The site on this CBS domain-containing protein presented a binder with a mixed chemical problem. Arginines and exposed backbone groups along its loops and strands offered polar partners, while the neighbouring helices displayed leucines among serines and glutamines. A minibinder of 81 residues was edited against this surface. Every structure and binding outcome described here was computed, and none was measured.

Target sequence: MNSVNQIMSKNVACVSSSQSIQEAAQLMSQHNVGSIPVVDNSQMKGIITDRDITLRTTAEGRESNTKVSDVMTSHVVSGSPDMSYEEASQMMAQNQIRRLPIVENGQLAGMVALGDLSVNQLSNDSAGSALSNISDQHK

Starting binder sequence: SNYNDDKLGEEDRPVLIIMMAYIYLKKRARKLIKRGEIREARRIVREAARMLRRKFRDNPRAQRLVSLMERNLLRFIRRNQ

Structure prediction before any mutation:
């Protein structure tokens, strides 16, 4: 079974809820991403985006040392490690996202990028994958 | 669109369209194979690939993904006929 656990990146840049939005923005810049997972004590707490930072600081006059927890979005679209490539791609399409956090038991396990997912799903040449699809619950 | 955002950009949409086409075509091909319509299963895959190549003619990444999709689906049909 081809699952996202096989292709997810486990080296995911994160911040804690008590770190500053400046630190989050620095990670966004360093990794060329628009969002950073917020993780406390191994638990996924939310996600902070460049939009969150811009809107909250501009509208509220908050400075760069504002805590991530004051700005972040707590609703996180996420997948599980045993999710199939097809399920993950459908979730990304439904939610209009190109990066999907993978969470297990509340803990951030990894990150799946649409580009990596597409290549792995579409270039799968193994007979095992073909056999899995044949043995699917159509019997 | 949103270059440094988790949101889909215009450059990501062809990728997603091709992935959704793959899922749809595989489901359709499986049904056709079960009915013994192997030539029709190959035909819909080749036609969809042709249309997607035309749609994304100026996008080399999309062209590669369509080729991967087509190869994968034709192999699936061959092994299940």
């Amino acid at each position: 079974m081809n699952s996202v656990n096989q292709i997810m990146s486990k080296n995911v840049a994160c911040v804690s809820s008590s770190q500053s939005i400046q630190e989050a923005a620095q990670l966004m810049s360093q990794h060329n991403v628009g969002s950073i997972p917020v993780v406390d004590n191994s638990q996924m707490k939310g996600i902070i985006t460049d939009r969150d930072i811009t809107l909250r600081t501009t509208a509220e006059g908050r400075e760069s040392n504002t805590k991530v927890s004051d700005v972040m979005t707590s609703h996180v679209v996420s997948g599980s490690p045993d999710m199939s490539y097809e399920e993950a791609s459908q979730m990304m399409a439904q939610n209009q996202i190109r990066r999907l956090p993978i969470v297990e038991n509340g803990q951030l396990a990894g990150m799946v990028a649409l580009g990596d997912l597409s290549v792995n799903q579409l270039s799968n040449d193994s007979a095992g994958s073909a056999l899995s699809n044949i043995s699917d619950q159509h019997k | 669109s949103n270059y440094n955002d988790d949101k889909l950009g215009e450059e990501d949409r062809p990728v997603l369209i091709i992935m959704m086409a793959y899922i749809y075509l595989k489901k359709r091909a499986r049904k056709l194979i079960k009915r013994g319509e192997i030539r029709e299963a190959r035909r819909i895959v080749r036609e969809a690939a042709r249309m997607l190549r035309r749609k994304f003619r100026d996008n080399p990444r999309a062209q590669r993904l369509v080729s991967l999709m087509e190869r994968n689906l034709l192999r699936f049909i061959r092994r299940n006929q």

In the starting model, the binder's N-terminal loop ran alongside target Gln96 to Arg99, and binder Asp6, Glu11 and Asp12 formed salt bridges with target Arg98 or Arg99. The binder's first and third helices covered the target's helical surface, including Ala93, Leu114 and Leu122. This design was the first running best.

## Variant 1

The edits N4Y, K7Y and I23L made the predicted hold on the target far looser. Binder Asn4 had shared a backbone hydrogen bond with target Gly34, Lys7 had only grazed the surface, and Ile23 had rested against target Glu86 and Gln90. The variant could not be placed reliably, and the loss could not be assigned to one edit.

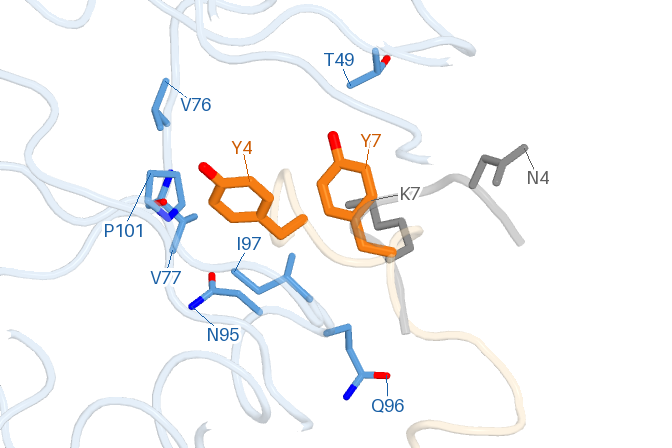
N4Y and K7Y are overlaid on the earlier pose near target Thr49, Gln96 and Ile97, with old side chains gray, new ones orange and target residues blue. In every panel, a dashed line is a polar contact in that particular model; the text goes by what most predictions agree on, which may be fewer bonds.

## Variant 2

For N2L with L65F, the computed result was a large loss relative to the running best. Binder Asn2 had made no lasting contact, whereas Leu65 in the third helix had fitted against target Ser118, Val119 and Leu122. An aromatic ring may have been too bulky there, although the pose was uncertain and the edits were not separated.

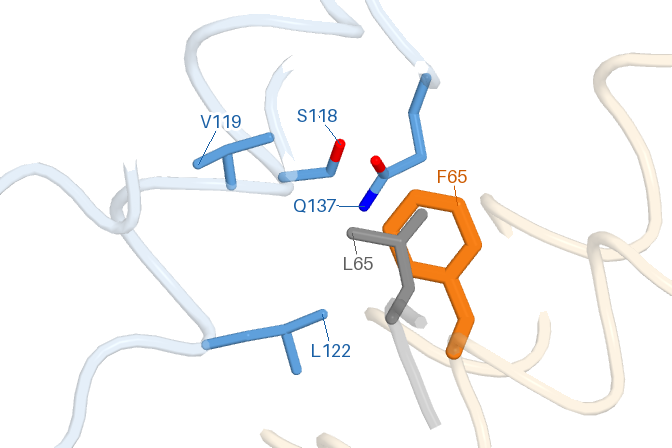
L65F is shown with target Ser118, Val119 and Leu122.

## Variant 3

E11D was predicted to be detrimental. Binder Glu11, in the first helix, had formed a salt bridge with target Arg98. Aspartate keeps the charge but is one methylene shorter, so reach may have mattered. No dependable pose was available to confirm this.

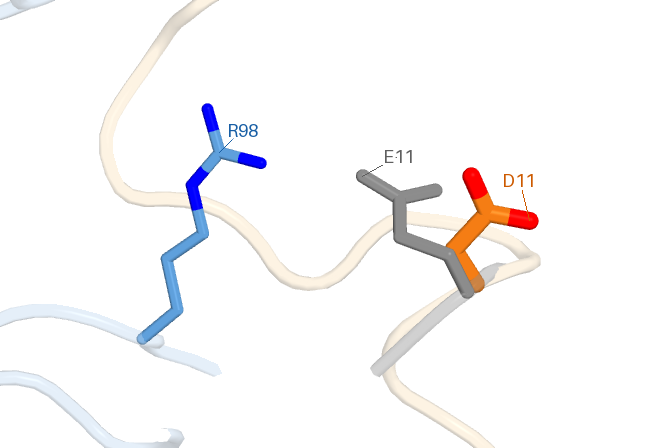
E11D is shown with target Arg98.

## Variant 4

The L8G variant performed far worse than the running best in the prediction. Binder Leu8 had lain against target Gln96, Ile97 and Arg98, with a backbone hydrogen bond to Gln96. Glycine removes the side chain and frees the backbone, which probably cost the loop an anchor and would explain why no clear pose emerged.

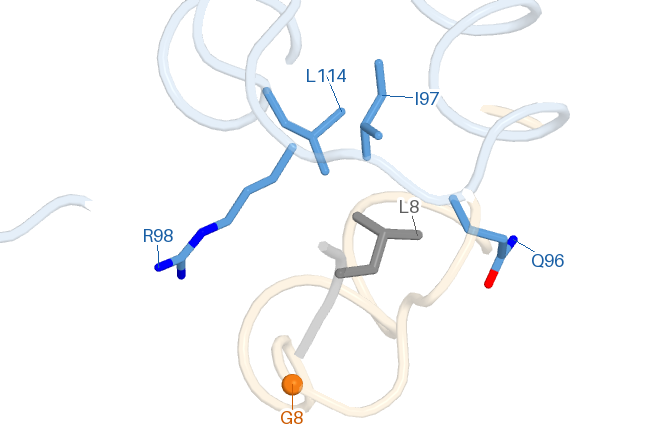
L8G is overlaid on the earlier pose beside target Gln96, Ile97 and Arg98.

## Variant 5

Together, L16F, K34R and F76D pushed predicted binding downward. Of the three original binder residues, only Leu16 had steadily touched the target, at Ala93 and Leu114. Phenylalanine may have crowded that patch, but the pose was unresolved, and the other edits could have disturbed the binder's own fold.

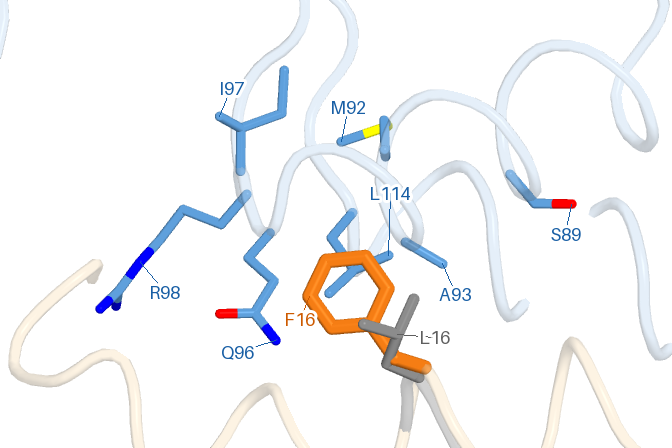
L16F is shown with target Met92, Ala93 and Leu114.

## Variant 6

With N4Y and L8F, the modelled grip was much weaker. Both edits put large rings into the binder loop, where Asn4 had met target Val33 and Gly34, and Leu8 had met target Gln96 to Arg98. No reliable pose resulted. Both variants containing N4Y had fared badly, but neither isolated it.

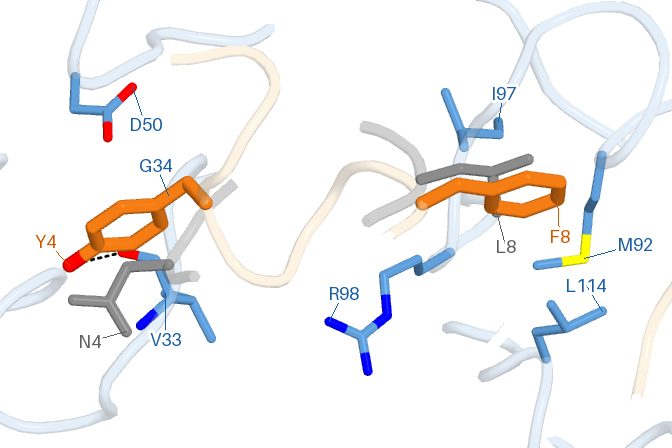
N4Y and L8F are shown with target Val33, Gly34, Ile97 and Arg98.

## Variant 7

Computed binding for E11R with L65Y showed a large loss against the running best. E11R reversed the charge of a binder residue that had paired with target Arg98, and L65Y introduced a ring where leucine had met target Val119 and Leu122. Repulsion and crowding were both plausible, but the uncertain pose could not distinguish them.

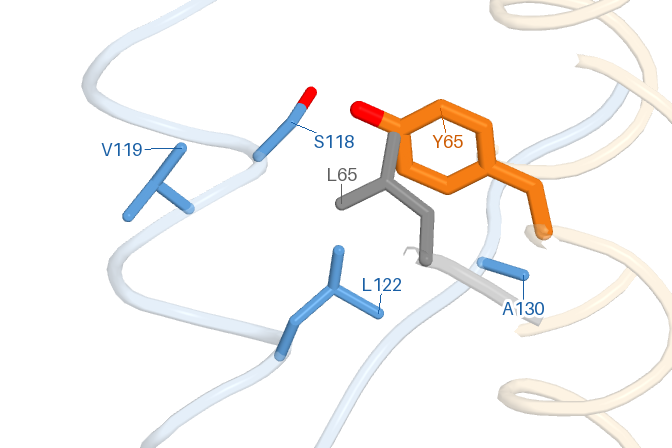
L65Y is shown with target Ser118, Val119 and Leu122.

## Variant 8

The prediction for D12I was strongly detrimental. Binder Asp12 had contacted target Arg98 and Leu114 and formed a salt bridge with the arginine. The variant had no well-defined pose. Isoleucine might suit a neighbouring leucine, but it apparently could not replace the small, charged carboxylate.

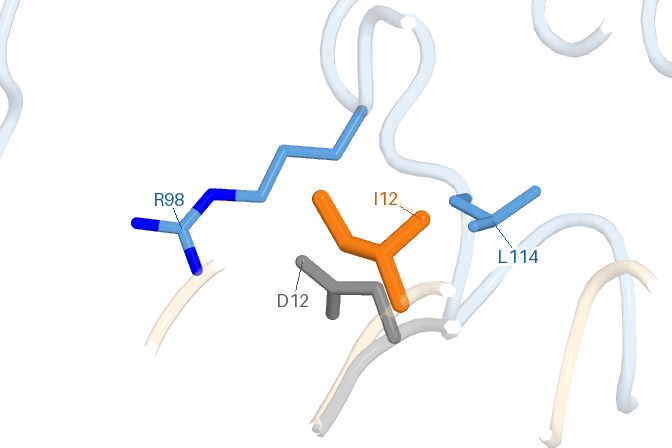
D12I is overlaid on the earlier pose beside target Arg98 and Leu114.

## Variant 9

The D5G variant was predicted to outperform the starting design and replaced it as the running best. Binder Asp5 had hydrogen-bonded through its backbone to target Arg98, whereas Gly5 only brushed target Ser35 and Ile97. The pose shifted. Binder Asp6 gained a hydrogen bond to the backbone of target Gly34, and binder Met20 reached target Ala93, while binder Tyr3 and Asn4 lost their backbone hydrogen bonds to the target. Glycine's flexibility may have let the neighbouring residues settle more favorably.

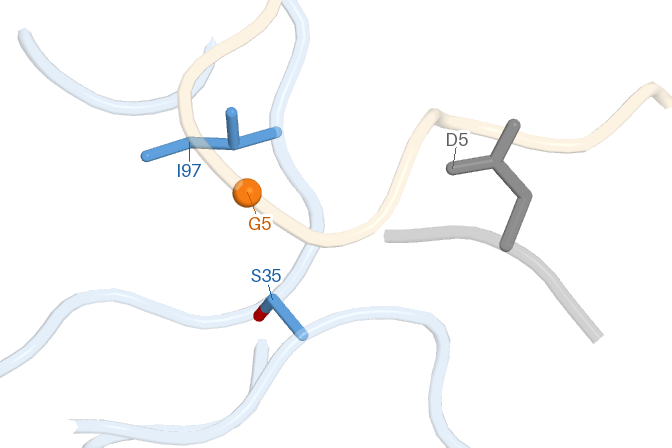
D5G is shown near target Ser35 and Ile97, with the old binder overlaid on the new pose.

## Variant 10

M19L left predicted binding essentially where it was and was not adopted. Binder residue 19 kept its contacts with target Ser89 and Ser118 but exchanged Leu114 and Leu117 for Gln121 and Leu122, apparently an even trade of nonpolar packing. Elsewhere, binder Lys7 approached the like charge of target Arg51, and binder Ile23 lost contact with target Gln90.

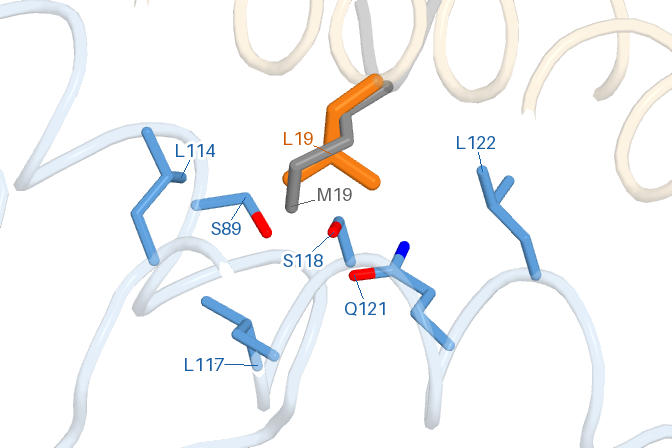
M19L is shown with target Ser89, Leu114, Leu117, Ser118, Gln121 and Leu122.

## Variant 11

D6V with L16M made the computed hold neither appreciably tighter nor looser, so the running best stood. Binder Val6 lost aspartate's hydrogen bonds to target Gly34 and Ser35 and its salt bridge with Arg99, but kept the backbone bond to Arg98 and met target Ile47 and Ile97. Binder Met16 touched target Met92 and Leu114 as well as Ala93, while binder Ile23 lost target Gln90. New nonpolar contacts may have offset the polar losses.

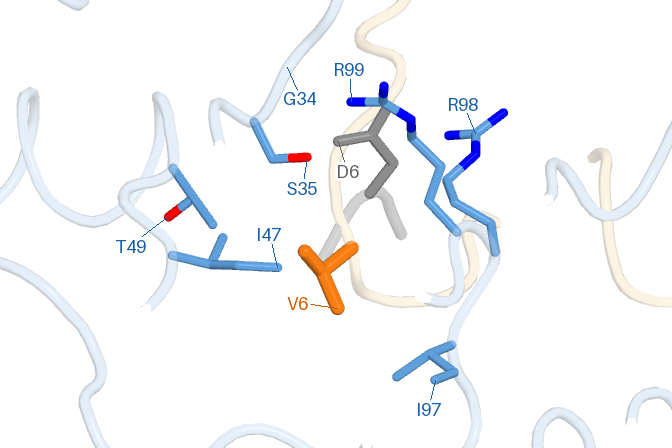
D6V is shown with target Ser35, Ile47, Ile97, Arg98 and Arg99.

## Variant 12

For S1V with L68H, the modelled result was a loss relative to the running best. Binder residue 1 gave up a marginal contact with target Arg51. Binder Leu68 had covered target Leu122 and Ser123, whereas His68 retained only Leu122. The more polar histidine may have suited that leucine less well, although its effect was not isolated.

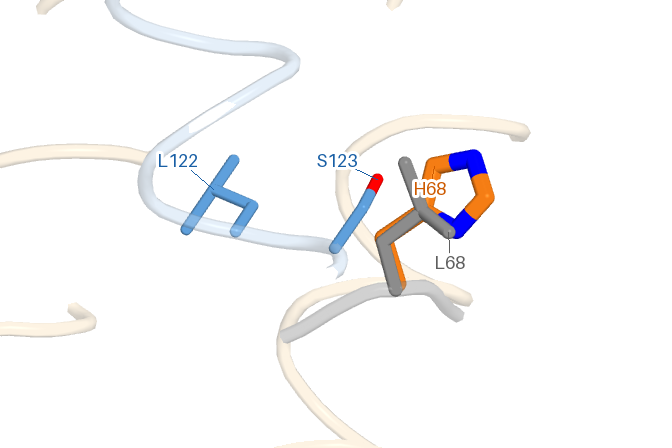
L68H is shown with target Leu122 and Ser123.

## Variant 13

The combination of G5M, D6Q and N72M was computed to be highly detrimental. It removed the binder's flexible Gly5 and the charge with which Asp6 had engaged target Arg99, while Asn72 had only skimmed target Gln121, Leu122 and Asn124. No trustworthy pose remained. Because a variant containing D6V had been tolerated, charge loss alone seemed an incomplete explanation.

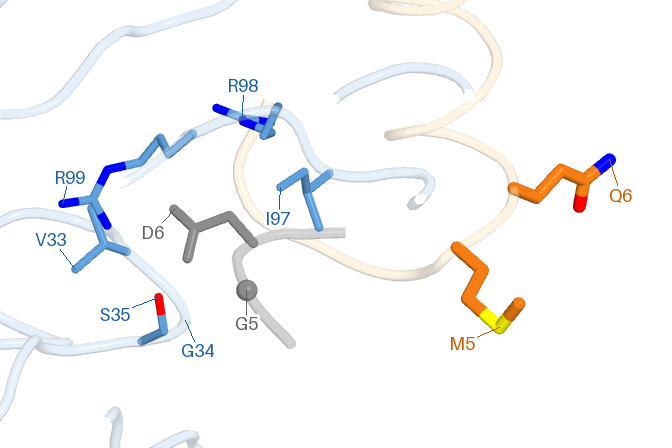
D6Q and G5M are overlaid on the earlier pose near target Gly34, Ser35, Arg98 and Arg99.

## Variant 14

The variant with Y22H and N72Q performed far better in the prediction and became the running best. Binder His22 preserved tyrosine's packing against target Gln121 and Leu122 and added a hydrogen bond to Gln121. Binder Gln72, one methylene longer than asparagine, rested on target Leu122 and hydrogen-bonded to the backbone of Asn124.

Elsewhere, binder Arg13 gained a hydrogen bond to target Gln96, binder Ile18 met target Leu122, and the backbone of binder Met19 bonded to target Gln121. Satisfying polar groups around the target leucine probably helped, but neither edit could be credited alone.

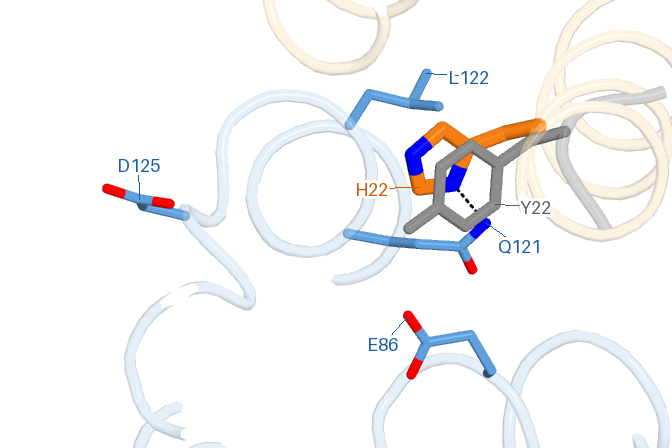
Y22H is shown with target Glu86, Gln121, Leu122 and Asp125.

## Variant 15

D6E, K7P and L16V together moved predicted binding little either way and were not carried forward. Binder Glu6 maintained the bonds to target Ser35, Arg98 and Arg99, and Pro7 remained as peripheral as lysine had been. The smaller binder Val16 kept target Leu114 but lost Ala93. Binder Gln72 gained packing against target Asn124, while binder Arg13 lost its bond to target Gln96. These differences appeared to balance.

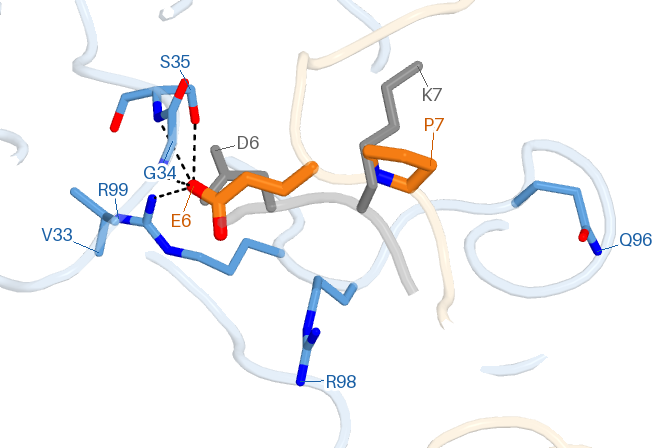
D6E and K7P are shown with target Ser35, Gln96, Arg98 and Arg99.

## Variant 16

K7P, M19L and Y24R tightened the modelled hold, and all three were kept. Binder Leu19 again exchanged target Leu114 and Leu117 for Leu122, and it retained the backbone hydrogen bond to Gln121. Binder Pro7 scarcely reached the target, residue 24 made no steady contact before or after, and Ile18 lost target Leu122. The contacts did not explain the gain, and M19L alone had been neutral in an earlier background.

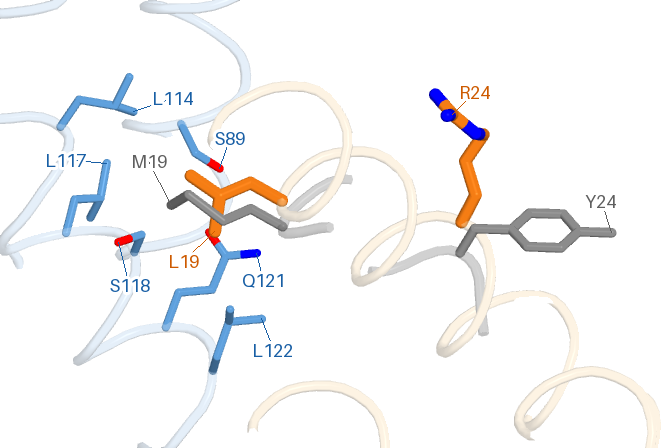
M19L and Y24R are shown with target Ser89, Ser118, Gln121 and Leu122.

## Final design and target preferences

The best design overall was variant 16, which carried D5G, K7P, M19L, Y22H, Y24R and N72Q. It was predicted to bind far better than the starting design, with a confidently modelled interface.

Final binder sequence: SNYNGDPLGEEDRPVLIILMAHIRLKKRARKLIKRGEIREARRIVREAARMLRRKFRDNPRAQRLVSLMERQLLRFIRRNQ

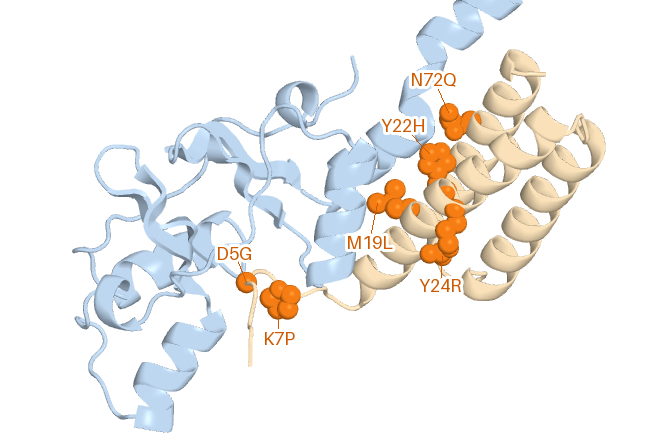
The final complex is shown with the target pale blue, the binder pale orange and the side chains that differ from the start as orange spheres.

Around target Arg98, the predictions favored a binder loop with glycine at position 5, backbone pairing at position 6 and leucine at position 8. An acid at position 6 engaged target Ser35 and Arg99, although valine was tolerated alongside L16M. Single edits to the starting design argued against removing the binder's Leu8 side chain, shortening Glu11 or replacing Asp12 with isoleucine, even though the salt bridges from Glu11 and Asp12 were not evident in the final model.

On the target's helices, the predictions favored nonpolar, nonaromatic side chains. Binder Val15 and Leu16 covered target Leu114, binder Met20 and Ile23 lay around target Gln90, and binder Leu19, Leu65, Leu68 and Met69 surrounded target Leu122. Position 19 accepted either methionine or leucine. At the edge of this patch, binder His22 and Gln72 were favored as a pair, offering polar side chains that could also pack. Aromatic residues at binder positions 4, 7, 8, 16 and 65, and histidine at 68, appeared only in variants with weaker predicted binding. They are reasonable choices to avoid, although none was tested alone.